# Designing a minibinder for a Stentor BAH domain-containing protein

The target is a BAH domain-containing protein from Stentor coeruleus.

Target sequence: MSISMIRKKIEYKKVIINSETYRVGDSVKINERKDDCLYAEILSFWQDGLKPDAYAKVRWYFKPSEIFEEIPDFISAAELMTSNVEQNITVQSIYDRVTVLNLSDYHENDLVDDNIMFSRSLYDPRLKVLRPPLSQWKRVCVCESILNPDEVYVGCDGCFGFFHPECVIAPDDKEYICDKCSKAQKN

Starting binder: MKLELDKRLFTEEQRQEIRDTIEEFNVDPDGYSFSNGVVIIPFFDKDDDAPDPAGLLVFDFNR

Predicted starting complex, target first:
């Protein structure tokens, strides 16, 4: 008769850290160093019943500074890349919540908030590639530059496309209709 | 509340913070752990007789 030492993993739905509640599915800031804030999505909370520490299993976001030697000018200050990299960390490493939106929801958001960020691509750190790759990222305006939500655009009321003010002539006190939509309306 | 916190390990302010917080929760007074300035206390749903806790209270006094 062998005695099976069954190691019981206890899972939890939420953790309250210094009066702040965190739940599975939240995106959070991880305080590793003062100047090196990391970001992750919480996948689970758990404890080994034989040990005093508690853990969060997380999925890492990557910062542009971790991906690019020189960050392209179309990359937003609020940009993160998703990933498939998972890791267990101690629950007390979590120090704040963050909201990570998709690109279109972020671009429609008028509020500037250090706790609102976005992602439009997944980074694979083993292959060092983005999915979708930069060549497939949404382009806007007549100049066909990659959309940067940190830039100022005027919207066309015909097609709802985005245009740089310096690339088009937009009226000060009227709806803007782009050249392509203006030609279509004549017919 | 009957959770007994060692006066040699915790300040009175820390002990009071924990006691005030856990008044709102269903905790096992013997079920807490303490390591490296971090106190972890499991809590349960009040009307749940399931064996698993509902969540964790974490007091990180290192901040």
């Amino acid at each position: 008769m062998s005695i099976s030492m069954i190691r019981k993993k206890i899972e939890y739905k939420k953790v309250i850290i210094n009066s702040e509640t965190y739940r599975v599915g939240d995106s959070v800031k991880i305080n590793e160093r003062k100047d090196d804030c990391l970001y992750a999505e919480i996948l689970s909370f758990w404890q080994d019943g034989l040990k005093p520490d508690a853990y969060a299993k997380v999925r890492w976001y990557f910062k542009p500074s971790e991906i690019f030697e020189e960050i392209p000018d179309f990359i937003s200050a609020a940009e993160l890349m998703t990933s498939n990299v998972e890791q267990n960390i101690t629950v007390q490493s979590i120090y704040d919540r963050v909201t990570v939106l998709n690109l279109s929801d972020y671009h429609e958001n008028d509020l500037v908030d250090d706790n609102i960020m976005f992602s439009r691509s997944l980074y694979d750190p083993r292959l060092k590639v983005l999915r979708p790759p930069l060549s497939q990222w949404k382009r806007v305006c007549v100049c066909e530059s990659i959309l940067n939500p940190d830039e100022v655009y005027v919207g066309c009321d015909g097609c709802f496309g985005f245009f740089h003010p310096e690339c088009v002539i937009a009226p000060d006190d009227k709806e803007y209709i782009c050249d392509k939509c203006s030609k279509a309306q004549k017919n | 509340m009957k959770l007994e916190l060692d006066k040699r390990l915790f300040t009175e302010e820390q002990r009071q913070e924990i006691r005030d917080t856990i008044e709102e929760f269903n905790v096992d007074p013997d079920g807490y752990s303490f390591s490296n300035g971090v106190v972890i206390i499991p809590f349960f749903d009040k009307d749940d007789d399931a064996p698993d806790p509902a969540g964790l209270l974490v007091f990180d006094f290192n901040r």

All structures and binding outcomes here are computed, not measured.

## Round 1

Binder F43 and L56 together pack against target Y12, K14, V15 and I16, P42 grazes Y12, and D60 touches N18 and Q92. What does P42I/F43M/L56Y/D60M do?

Result: Predicted binding is far weaker, with no reliable pose. No single replacement can be blamed yet, and the starting design remains the current lead.

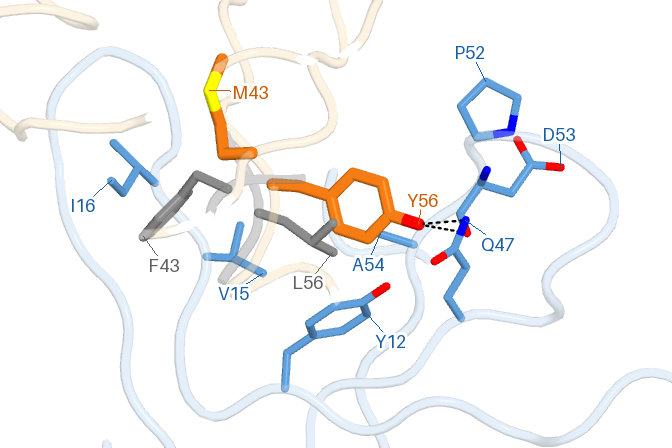
L56Y and F43M near target Y12, V15 and I16, with old side chains gray, new ones orange and target residues blue. Each close-up shows one of several predicted models, with close polar atoms joined by dashes; a bond that most other predictions lack is treated as absent in the text.

## Round 2

Binder G55, on strand 3, brushes target Y12 and K14. What follows from G55W?

Result: It is predicted to impair binding. Tryptophan packs against target K14 and I16, but binder F43 loses both, suggesting that the bulky ring displaces its neighbor.

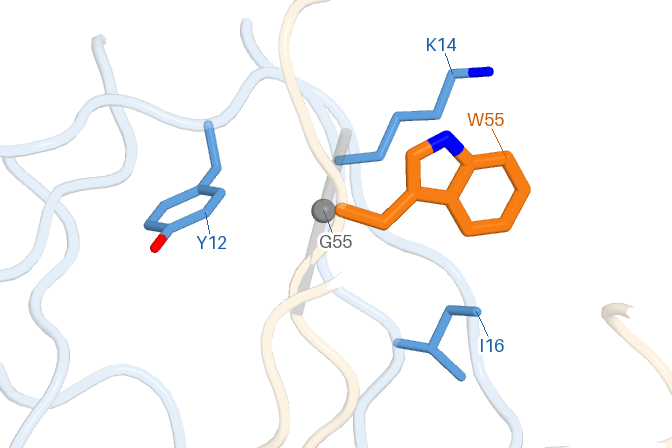
G55W with target Y12, K14 and I16.

## Round 3

Binder L56 packs against target Y12 and V15, and its backbone hydrogen-bonds to K14 and I16. How does L56Y fare alone?

Result: Predicted binding is much weaker, and the placement uncertain. Tyrosine is probably too large here, which could suffice to explain round 1.

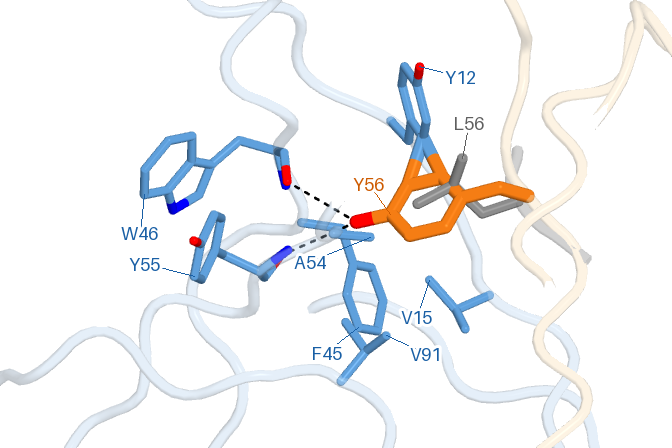
L56Y among target Y12, V15, F45 and V91.

## Round 4

What about L56M, a flexible nonpolar side chain against target Y12 and V15?

Result: Predicted binding is weaker. Methionine keeps leucine's contacts and adds target A54, but binder V58 and D60 lose their hydrogen bonds to target N18. Its unbranched shape may seat the strand less well.

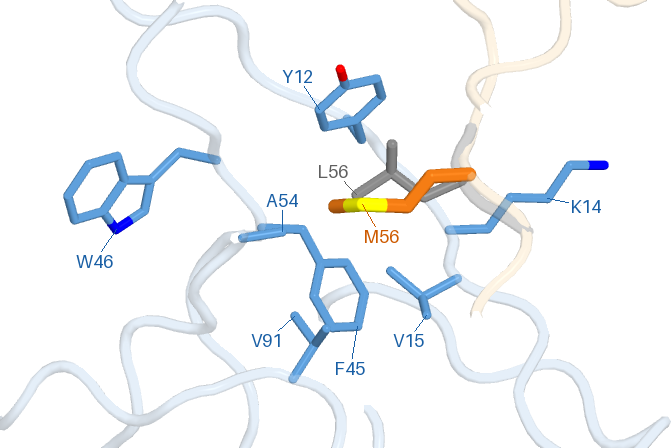
L56M among target Y12, V15 and A54.

## Round 5

Binder F44, in a loop, makes no lasting target contact. Does F44Y matter?

Result: Predicted binding is essentially unchanged. Tyrosine also stays clear of the target, and the current lead stands.

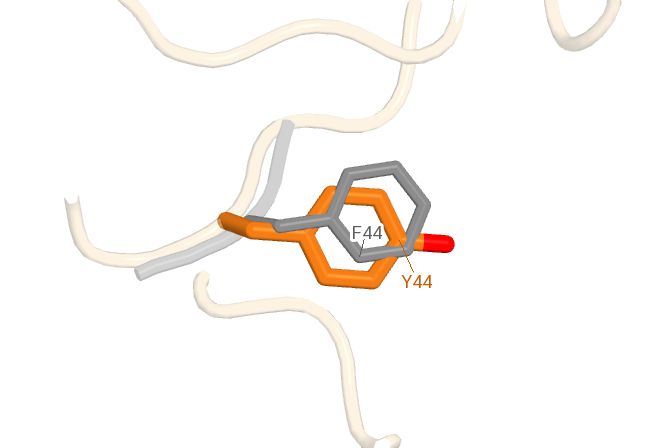
F44Y, with no target residue close enough to draw.

## Round 6

Binder R19 and E24 (helix), F34 (strand 1) and F44 all lack steady target contacts. What comes of R19Y/E24R/F34Y/F44P?

Result: Predicted binding holds level, so the set is not kept. R24 grazes target S19. Elsewhere, gains such as a salt bridge from binder D52 to target K14 may offset lost contacts with target Y12 and N18.

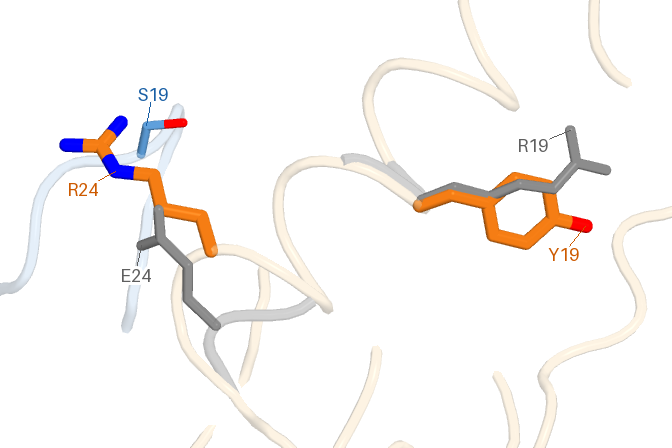
E24R and R19Y with target S19, the old binder laid onto the new pose.

## Round 7

Along strand 3, binder L56 touches target Y12 and V15, L57 touches I16, F59 skims N18, and D60 hydrogen-bonds to N18. What is the effect of L56Y/L57Y/F59M/D60N?

Result: The set is predicted to impair binding severely, leaving no dependable pose. L56Y does this alone, so little is learned about the others.

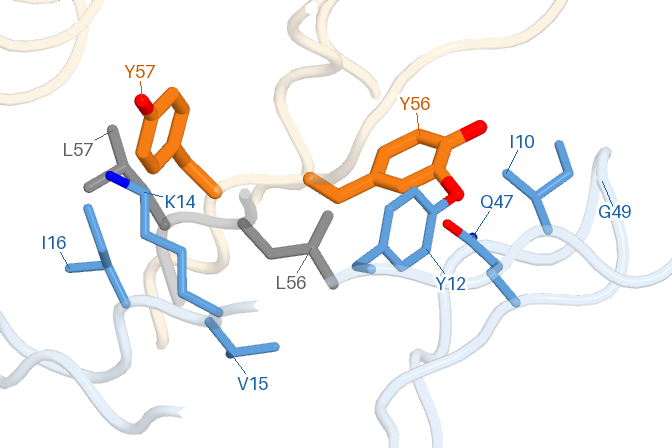
L56Y and L57Y near target Y12, K14, V15 and I16.

## Round 8

Binder F25 rests on target I16, and S33 hydrogen-bonds to the backbone of target P52, while F44 and A50 have no steady partner. How does F25H/S33R/F44Y/A50D compare?

Result: Predicted binding is about the same, and the current lead stays. H25 adds target S19, and the longer R33 bonds to the backbone of target G49 and K51. The lost hydrogen bonds to target N18 may cancel such gains.

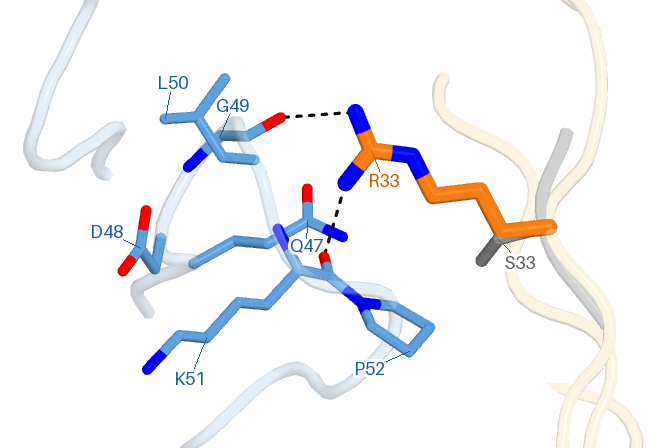
S33R beside target G49, K51 and P52.

## Round 9

L56Q puts an amide where binder L56 meets target Y12 and V15. What happens?

Result: Predicted binding is far weaker, and no trustworthy pose emerges. Burying a polar group in this hydrophobic site is probably costly.

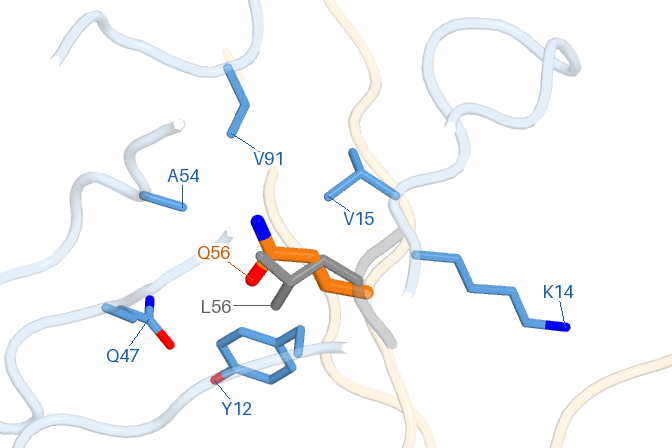
L56Q near target Y12, V15 and V91, the variant laid onto the earlier design's pose.

## Round 10

Binder V58 packs against target V15, I17 and V91, with backbone hydrogen bonds to I16 and N18. What does V58Q do?

Result: It is predicted to impair binding greatly, with no clear docking position. Glutamine is longer and polar, a likely mismatch for these aliphatic neighbors.

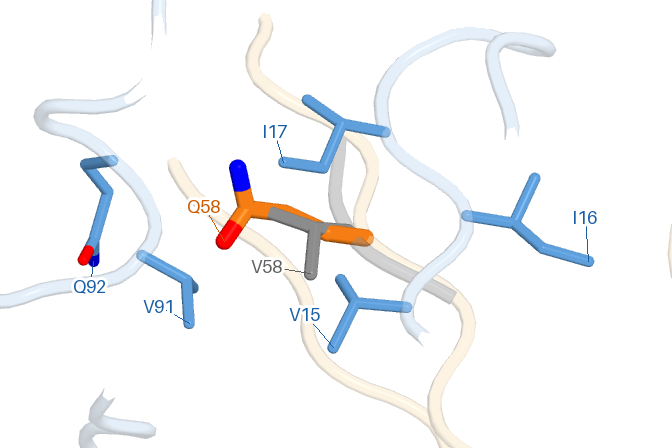
V58Q among target V15, I17 and V91.

## Round 11

Binder F59, on strand 3, only grazes target N18. How does F59I fare?

Result: It is predicted to improve binding and joins the current lead. I59 still only grazes N18, but binder F25, D45 and R63 gain target S19, K14 and Y95 respectively, while L57 loosens from I16. The effect seems indirect, perhaps reflecting isoleucine's preference for strands.

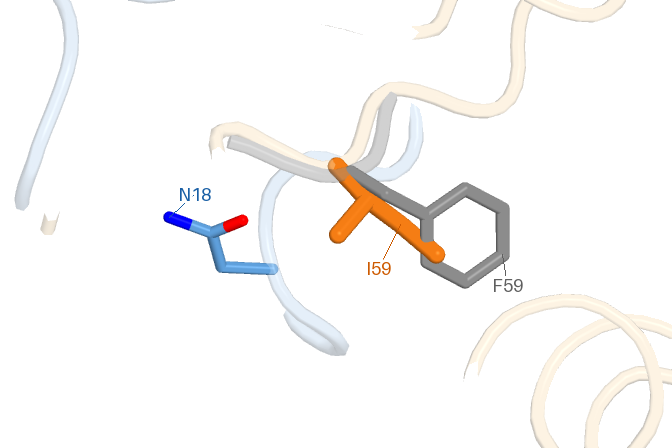
F59I beside target N18.

## Round 12

Binder L57 now touches target I16 only lightly. What follows from L57R?

Result: Predicted binding is much weaker. Arginine packs against I16, but the hydrogen bonds to target N18 and the contact with S19 disappear. A long, charged side chain may unsettle the strand.

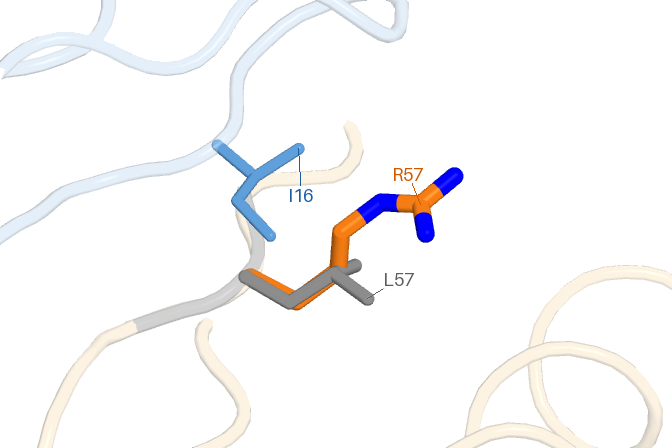
L57R beside target I16.

## Round 13

Binder A54 skims target Y12, K13 and K14, L56 and V58 pair with the target's strand, and D60 touches N18 and Q92. What comes of A54P/L56T/V58P/D60L?

Result: Predicted binding is far weaker, without a credible pose. Proline lacks the backbone NH used in strand pairing, making V58P a suspect, though nothing isolates it.

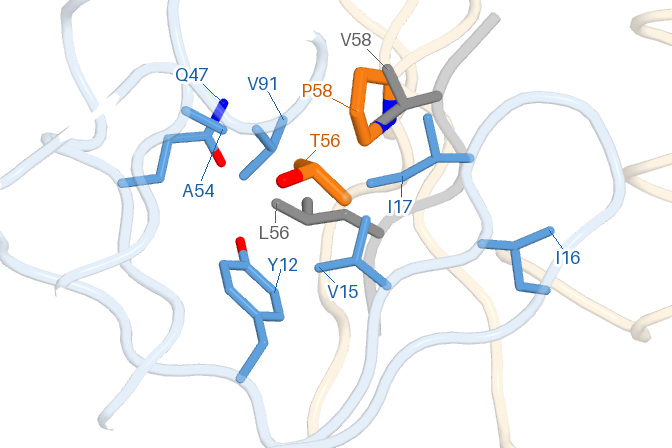
V58P and L56T near target Y12, V15, I16 and I17, the variant laid onto the earlier design's pose.

## Round 14

Binder D45 forms a salt bridge with target K14, T21 brushes S19, and loop residues D28 and D52 have no steady contact. What does T21S/D28V/D45Y/D52E do?

Result: Predicted binding is stronger, and all four replacements enter the current lead. Y45 hydrogen-bonds to target K14, and E52 grazes K8 and I10. Binder L57 regains its packing on I16, while F43 leaves K14. Credit cannot go to any one replacement.

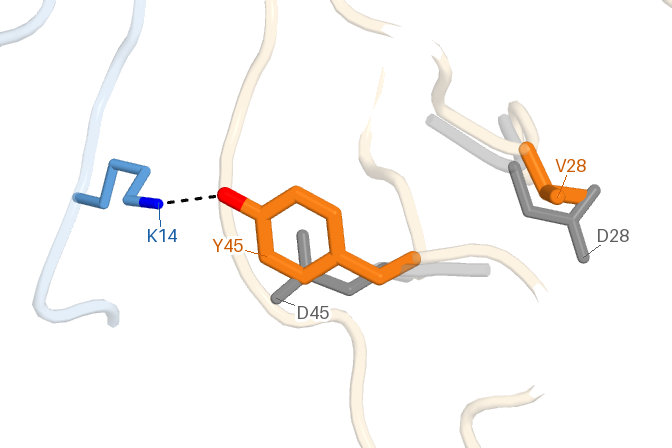
D45Y and D28V, with target K14.

## Round 15

Binder F43, on strand 2, packs against target I16. How does F43M compare?

Result: It is predicted to impair binding. Methionine scarcely reaches I16, and binder F25 and S35 lose target S19 and P52 respectively. The broad ring probably covers I16 better.

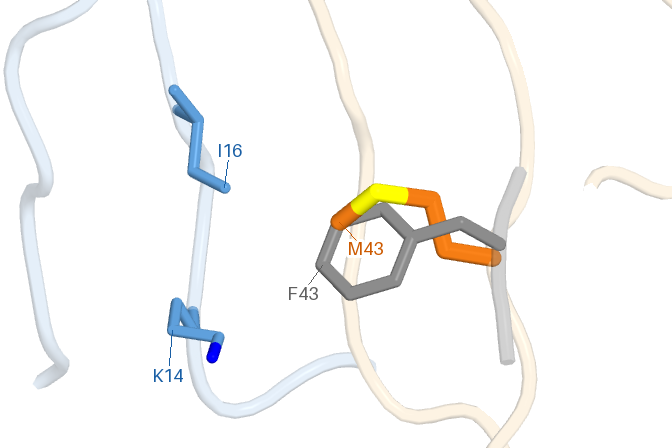
F43M with target K14 and I16.

## Round 16

Binder L57 also rests on target I16. What is the effect of L57V?

Result: Predicted binding is weaker. Valine still packs against I16, and binder V58 gains target V15, so the contacts do not explain the decline.

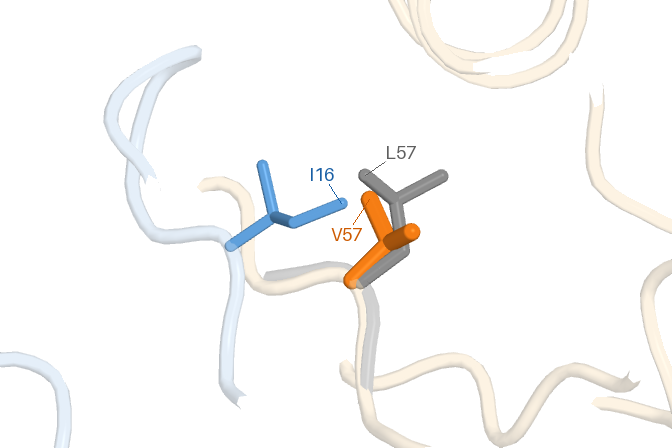
L57V beside target I16.

## Round 17

Binder V38 packs against target Q92, I40 against D53 and A54, and V58 against I17 and V91, while E52 grazes K8 and I10. What happens with V38I/I40H/E52K/V58I?

Result: The set is predicted to impair binding sharply. H40 trades nonpolar packing for a hydrogen bond to the backbone of target P52, and K52 has no steady partner. I58 adds target V15 but loses the bond to N18, and binder S33 leaves P52. Crowding and misplaced polarity may both contribute.

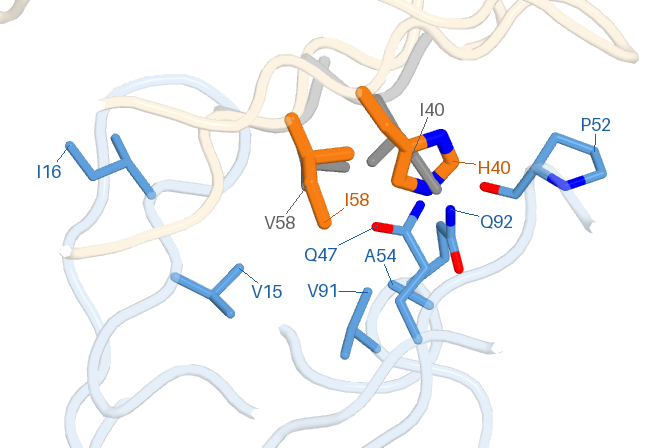
V58I and I40H near target V15, P52, A54 and V91.

## What the predictions favor

The best design is the round 14 lead, carrying T21S/D28V/D45Y/D52E/F59I. Its modelled interface is confident, and its predicted binding is far stronger than the starting design's.

Final binder: MKLELDKRLFTEEQRQEIRDSIEEFNVVPDGYSFSNGVVIIPFFYKDDDAPEPAGLLVIDFNR

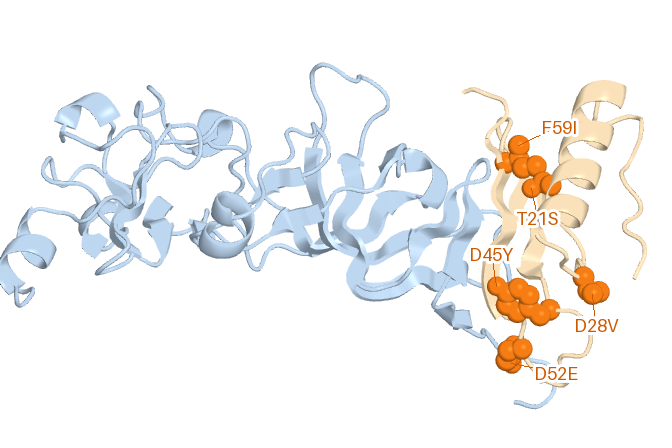
The final complex, with target pale blue, binder pale orange and side chains that differ from the start as orange spheres.

The predictions favor a binder strand whose backbone pairs with target K14, I16 and N18, anchored by compact, branched, nonpolar side chains: L56 against target Y12 and V15, and V58 against I17 and V91. Target I16 is best covered by binder F43 and L57, alongside F25, and isoleucine is preferred to phenylalanine at binder position 59.

Around this core, binder V38 and I40 pack against target Q92, D53 and A54, while S33, Y45, D60 and R63 supply hydrogen bonds, though none of these is tested alone. Binder position 44 tolerates change.

The predictions argue against large aromatics at binder positions 55 and 56, glutamine at 56 or 58, methionine at 43 or 56, and arginine or valine at 57. An added contact is no sure gain, especially when it costs the hydrogen bonds to target N18.